A binder for this site on ParE, a plasmid stabilization protein from Bradyrhizobium, had to meet two kinds of chemistry at once: an arginine-rich strand, and adjoining helices that mix nonpolar side chains with charges of both signs. All structures and changes in binding described here were computed, and none was tested experimentally.

Target sequence: MAERRWRVRLGAAAEVDFANILKWTTENFGTRLSRTYRDTLVQAIGELANGPDVVVSKTPDEIMAGLRTLHVARRGRRGSHFLMYRAAPNSTIEIVRILHDRIDLQRHVPSASDESAG

Starting minibinder, 81 residues: SLEEYAEEYREELRENGYEVLPGLEIDDEEGRPYPGTVIEIDGEYFLVVREKKENSLVFFPIPAESAEEAKRLARELLAEQ

Predicted structure:
């Protein structure tokens, strides 16, 4: 049976993110780990080919106009990044960023309008 | 079928202006550009090309049961570009 699967596009900013993550990993952990992490990122990218709804994990309170996230630590692989993506025309998933998962926690620190008692 | 699937991809590649480049930027273990356009992750296969319109990498899943089958399909698609 012919299979209708989604094409997955790496947007320009996401391609830069991809390259920077692997460069940083190589510099800090060596080439072997960097290649393993490249495969981890690509595996997560490939899972999006199943469509936006099948692999969507719960996103923290950042859902904007069709943006979703998929964490790369899947199928037993380890990682600290998520793919930020959206559905686009012609059965295409567009990955707009690849971000470290701690960045969302930092951006989500509530602003207290109260005294800073602590 | 694989033949029907390949024909669908050919039309998509033609309509969107994809550029199939030797030596994609997905490197092998030595950091060299991966020659050919097929990657395999956990038993799944993908054709990777650069889209001319957006100058971006695009991953097309290939319904293949083996690396040889996936590479054969990718070579057919590339030969028509």
């Amino acid at each position: 049976m012919a299979e209708r699967r989604w094409r997955v596009r790496l947007g320009a900013a996401a391609e830069v993110d991809f390259a920077n993550i692997l460069k940083w990993t190589t510099e800090n952990f060596g080439t072997r780990l960097s290649r393993t992490y490249r495969d981890t990122l690509v595996q997560a990218i490939g899972e999006l080919a199943n469509g936006p709804d099948v692999v969507v994990s719960k996103t923290p309170d950042e859902i904007m106009a069709g943006l979703r996230t998929l964490h790369v630590a899947r199928r037993g692989r380890r990682g600290s990044h998520f793919l930020m993506y959206r559905a686009a025309p012609n059965s295409t998933i567009e990955i707009v960023r690849i971000l470290h998962d701690r960045i969302d926690l930092q951006r989500h620190v509530p602003s207290a309008s109260d005294e800073s008692a602590g | 079928s694989l033949e029907e699937y390949a024909e669908e991809y050919r039309e998509e590649l033609r309509e969107n202006g994809y550029e199939v480049l030797p030596g994609l930027e997905i490197d092998d273990e030595e950091g060299r550009p991966y020659p050919g356009t097929v990657i395999e992750i956990d038993g799944e296969y993908f054709l990777v090309v650069r889209e001319k319109k957006e100058n971006s990498l695009v991953f097309f899943p290939i319904p293949a049961e083996s690396a040889e089958e996936a590479k054969r399909l990718a070579r057919e698609l590339l030969a028509e570009q």

Each step modified the current lead, initially the starting design. Residues belong to the binder unless assigned to the target.

Step 1 introduced Asp42Glu/Arg50Lys/Ser56Lys. Asp42 and Arg50 had formed salt bridges with target Arg77 and Glu15, respectively, and Ser56 had rested against target Arg9. The prediction was far worse binding. The variant could not be placed reliably on the target, so its contacts offered no explanation, although a lysine beside target Arg9 might have been repelled.

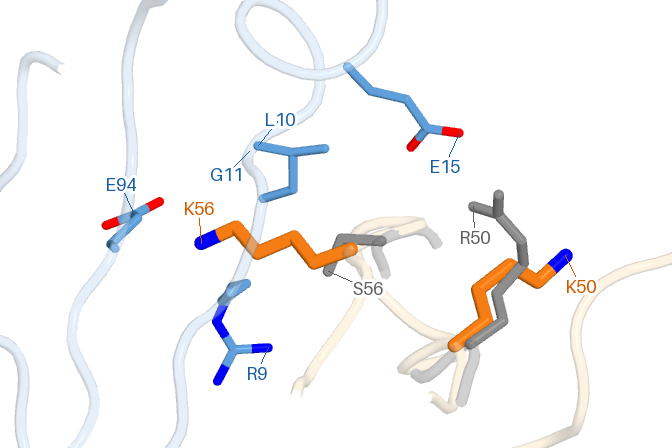
Ser56Lys and Arg50Lys overlaid on the earlier pose near target Arg9 and Glu15, with old side chains gray, new ones orange and target residues blue. Throughout, dashed lines are the polar contacts of just the one model drawn; some don't hold up in repeat predictions, and the text doesn't count them.

Step 2 made Ile26Leu/Gly31Ile/Glu65Leu, at loop positions that had lacked persistent target contacts. With these in place, predicted binding rose, and the variant became the current lead. The pose shifted: Ile31 met target Leu22, Pro33 met target Phe18, and Asp42 exchanged target Arg77 for target Arg75 and Gln43. Leu26 and Leu65 stayed out of contact, so nonpolar packing by Ile31 was a plausible cause, though it was not isolated.

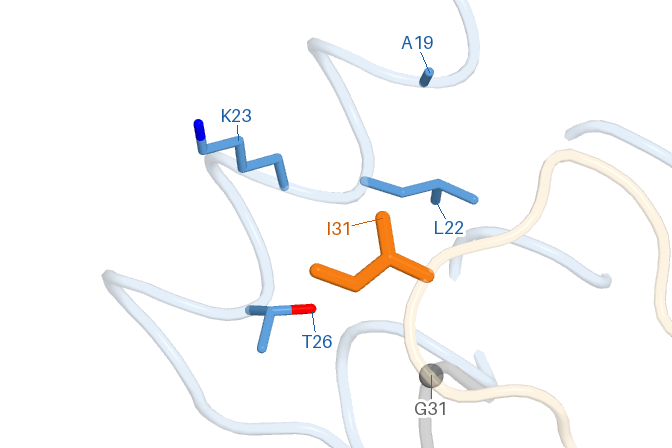
Gly31Ile near target Leu22 and Thr26, with the old binder overlaid on the new pose.

Step 3, Pro33Leu, replaced the proline lying against target Phe18. The variant was predicted to be a weaker binder than the current lead. Leu33 touched target Phe18 and Val42, but Leu57 and Pro61 lost their packing against target Leu10 and Trp6, respectively. Proline's ring restricts the backbone and may have held the loop in a shape that suited the wider interface.

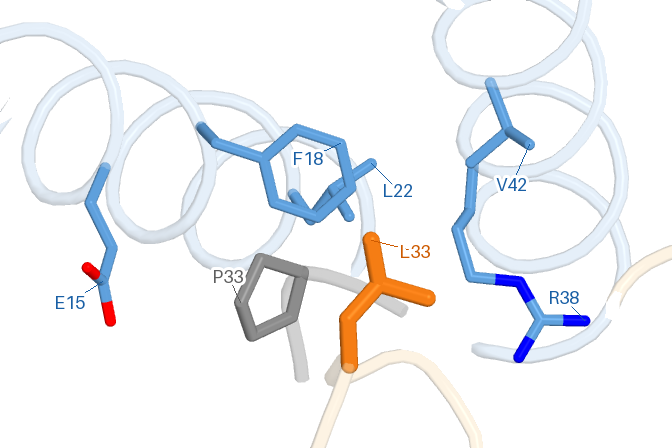
Pro33Leu beside target Phe18, Leu22 and Val42.

Step 4 tested Pro33Ala at the same contact with target Phe18. The computed call was far worse. Ala33 made no lasting contact and the pose moved, though Glu51 gained a salt bridge to target Arg9. Alanine probably supplied neither the rigidity of proline nor enough surface to reach the aromatic ring.

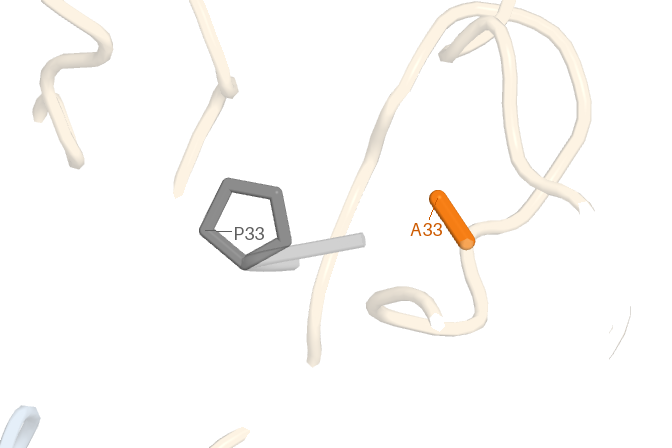
Pro33Ala, with the old binder overlaid on the new pose and no target residue near enough to draw.

Step 5, Arg72Glu, reversed a charge in the second helix, at a position without stable target contact. With Glu72 in place, modelled binding rose, and the substitution was carried forward. Glu72 also stayed off the target, but Glu51 paired with target Arg9 and Ile62 gained a backbone hydrogen bond to target Arg5. A more negative binder may have suited this arginine-rich site, although no direct contact explained the gain.

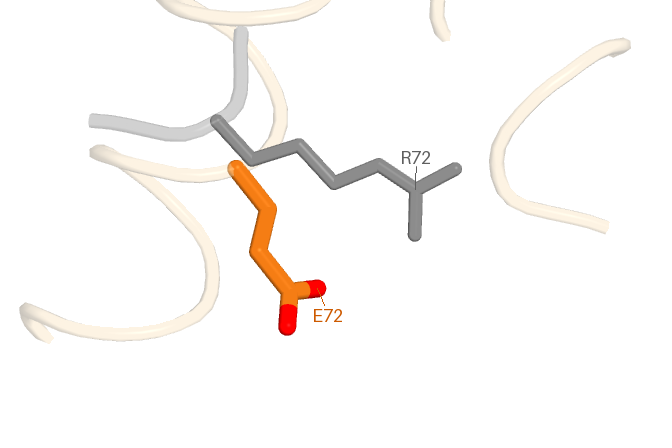
Arg72Glu, with no target residue within drawing range.

Step 6 combined Glu12Ala/Tyr18Asp/Arg50Ile. Glu12 had formed a salt bridge with target Arg7, which Tyr18 only grazed, and Arg50 another with target Glu15. This variant was modelled as a much weaker binder than the current lead. Both bridges disappeared, as did that between Glu44 and target Arg5. Asp18 and Glu51 now paired with target Arg7, apparently without making up for the losses.

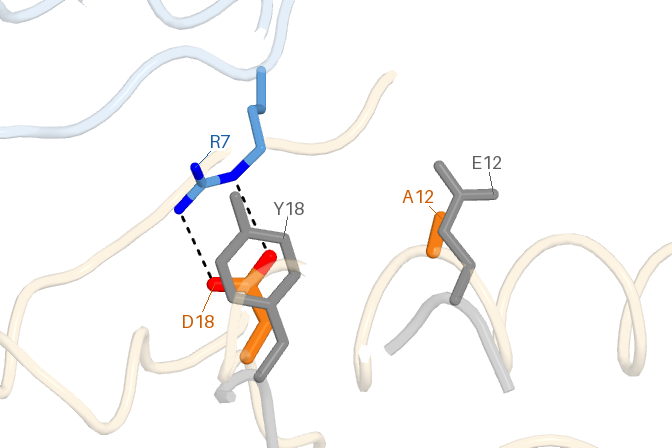
Tyr18Asp and Glu12Ala around target Arg7.

Step 7 repeated Pro33Leu at the target Phe18 contact, now with Glu72 present. The predicted verdict was far worse. Leucine still reached target Phe18, but Leu57 again lost its packing with target Leu10, and Ile62 lost its hydrogen bond to target Arg5. The recurrence suggested that altering this loop disturbed how the binder's fourth strand sat.

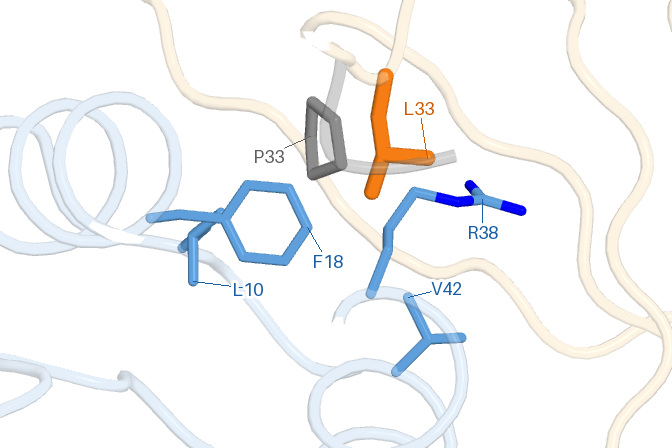
Pro33Leu among target Leu10, Phe18, Arg38 and Val42.

Step 8 introduced Tyr18Gln/Pro33Tyr/Ser56Trp, where the old residues had, in order, brushed target Arg7 and lain against target Phe18 and Arg9. With these substitutions, computed binding fell sharply. Gln18 remained marginal, Trp56 covered target Arg9 and Gly11, and Tyr33 found no steady partner. Losing the proline was a likely contributor, given the earlier single substitutions.

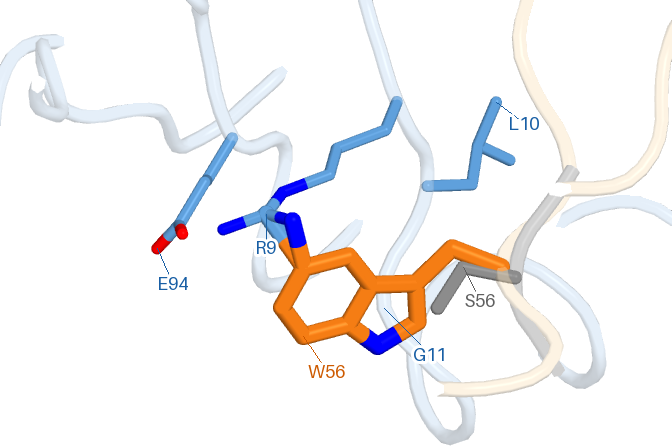
Ser56Trp beside target Arg9, Leu10 and Gly11.

Step 9, Pro61Leu, changed a fourth-strand residue nestled against target Arg5, Trp6 and Arg7. The variant was expected to bind far more weakly than the current lead. Leu61 kept none of these contacts, the pose shifted, and Glu44 lost its salt bridge to target Arg5. The compact ring seemed to provide a fit that the longer leucine could not reproduce.

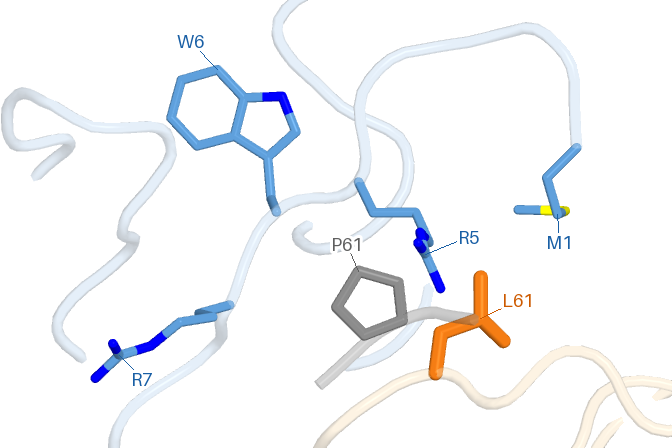
Pro61Leu near target Arg5, Trp6 and Arg7.

Step 10 made Leu57Ser/Phe59Met/Pro63Gly. Leu57 and Phe59 had paired backbone to backbone with target Leu10 and Val8 while packing against target Leu10 and Ile45, respectively; Pro63 had no regular partner. The modelled call was no appreciable difference, and the current lead was retained. Both backbone bonds survived, that packing was lost, and Ser57 hydrogen-bonded to target Glu15. Strand pairing, perhaps helped by the new polar contact, may have sustained the interface.

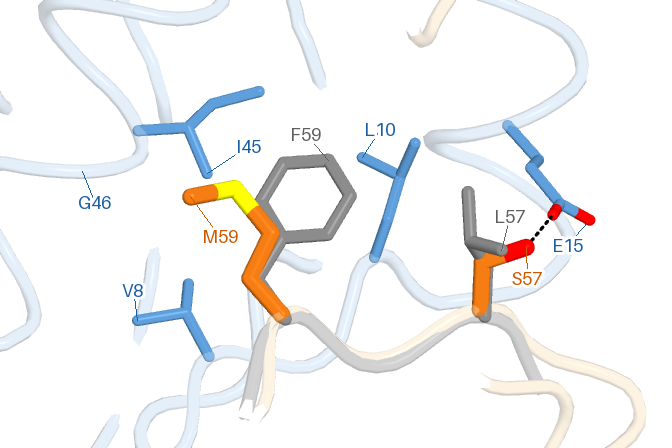
Leu57Ser and Phe59Met with target Val8, Leu10, Glu15 and Ile45.

Step 11 combined Ile31Gly/Pro33Leu/Glu54Asp. Ile31 and Pro33 had engaged target Leu22 and Phe18, and Glu54 had skimmed target Arg9. With this set in place, predicted binding dropped steeply. Gly31 scarcely reached target Leu22, Leu33 touched target Phe18 and Arg38, and Asp54 formed a salt bridge with target Arg9. Pro33Leu alone had already been very costly, so the effect of removing isoleucine could not be separated.

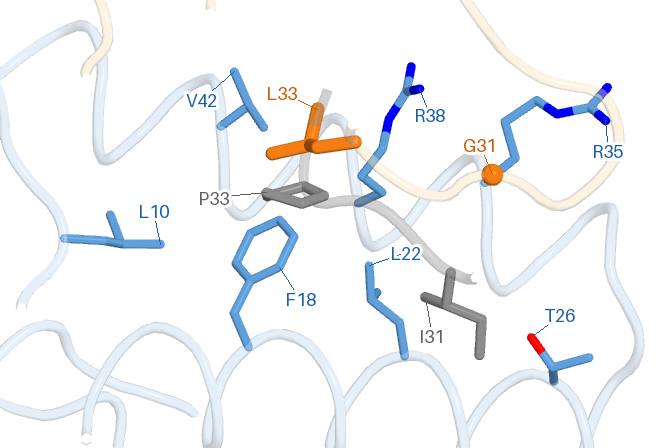
Pro33Leu and Ile31Gly facing target Phe18, Leu22 and Arg38.

Step 12, Glu51Asp, shortened the third-strand acid paired with target Arg9. The variant was predicted to be a stronger binder and became the current lead. Asp51 preserved the salt bridge, and Pro35 gained contact with target Arg38. Having one fewer rotatable bond, aspartate may have held the same charge in position at a lower cost in flexibility.

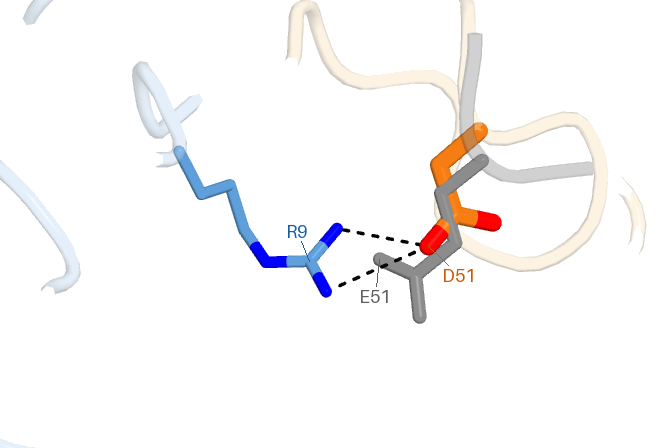
Glu51Asp beside target Arg9.

Step 13 introduced Asp42Gln/Phe46Gln/Phe60Trp. Asp42 had bonded with target Gln43 and Arg75 while sitting near the like charge of target Glu47; Phe46 had covered target Gly46 and Ala49, and Phe60 target Arg7. The prediction was essentially no change, and the variant was not adopted. Gln42 leaned on target Arg75, Gln46 hydrogen-bonded to the backbone of target Gly46, and Trp60 stayed against target Arg7. Reduced repulsion and new hydrogen bonds may have offset the lost salt bridge and packing.

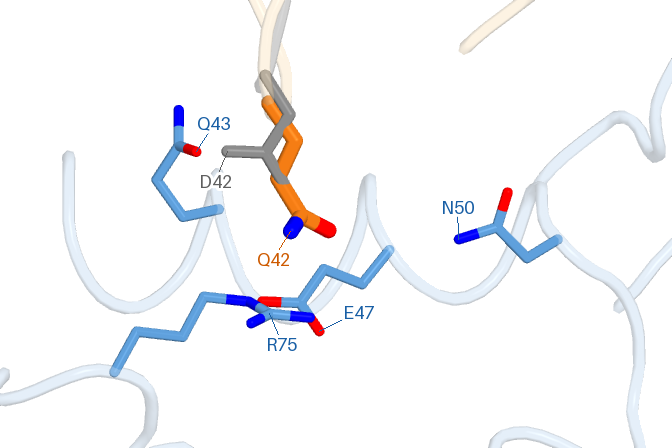
Asp42Gln among target Gln43, Glu47 and Arg75.

Step 14 made Pro33Phe/Asp42Glu/Asp51Ser, at residues that had contacted target Phe18, target Gln43 and Arg75, and target Arg9, respectively. With these in place, modelled binding fell by a large margin. Phe33 reached target Phe18 and Val42, and Glu42 kept the aspartate's partners, but Ser51 lost the salt bridge. Removing the proline and that charge could both have contributed.

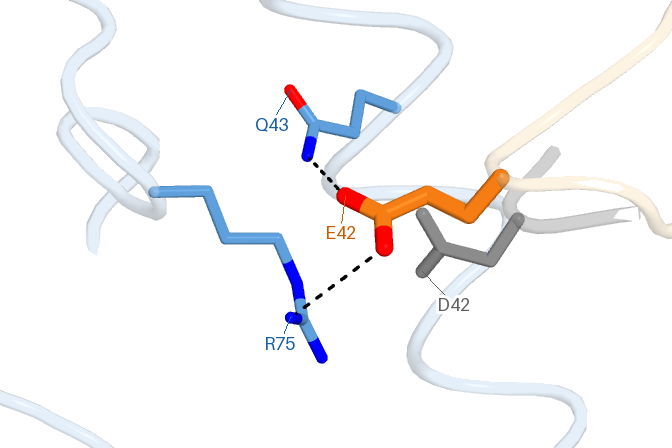
Asp42Glu with target Gln43 and Arg75.

Step 15, Asn16Asp, placed a charge on a first-helix residue that had hydrogen-bonded to target Arg7. The variant was computed to be a far weaker binder than the current lead. Asp16 nevertheless formed a salt bridge with that arginine, so the contacts did not explain the result. Crowding a second acid near Glu12, or stripping water from it, might have been costly.

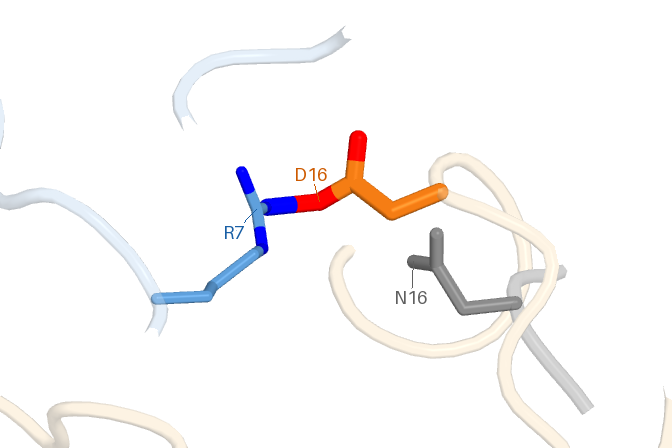
Asn16Asp next to target Arg7.

Step 16, Leu57Phe, enlarged the residue that both paired with and packed against target Leu10. The predicted call was worse. Phe57 retained both interactions and also touched target Glu15. Since serine had been tolerated here alongside other substitutions, the likelier difficulty was a bulky ring beside that acid.

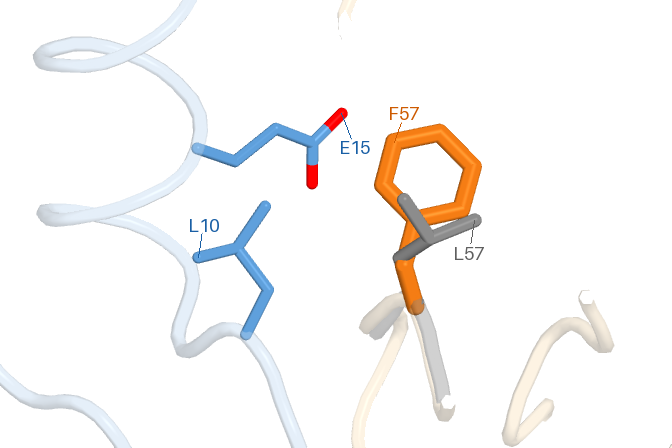
Leu57Phe beside target Leu10 and Glu15.

The best design overall came from step 12 and carried Ile26Leu/Gly31Ile/Glu51Asp/Glu65Leu/Arg72Glu. It was predicted to bind far better than the starting design, with a confidently modelled interface.

Final sequence: SLEEYAEEYREELRENGYEVLPGLELDDEEIRPYPGTVIEIDGEYFLVVRDKKENSLVFFPIPALSAEEAKELARELLAEQ

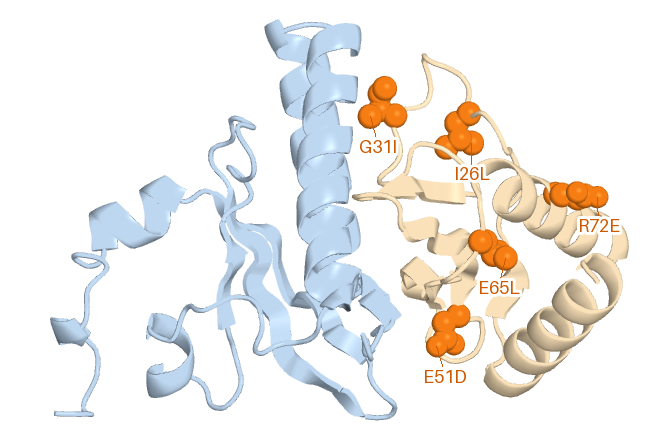
The final complex, with the target pale blue, the binder pale orange and side chains differing from the start shown as orange spheres.

Taken together, the predictions favored a binder that paired its backbone at positions 57 and 59 with target Leu10 and Val8, and fitted Pro61 against target Arg5 to Arg7. Complementary charges surrounded this pairing: Glu12 for target Arg7, Arg50 for target Glu15, and aspartate in preference to glutamate at position 51 for target Arg9. Over the helices, the favored design placed Pro33 on target Phe18, Ile31 on target Leu22, and Ile39 and Ile41 on target Val42. Away from the interface, glutamate was preferred to arginine at position 72.

Positions 42, 46, 57, 59 and 60 accepted certain combined substitutions without predicted gain. The models argued against replacing Pro33 or Pro61, enlarging Leu57 to phenylalanine, or turning the neutral Asn16 into an acid, even where the replacement offered an additional contact or a salt bridge.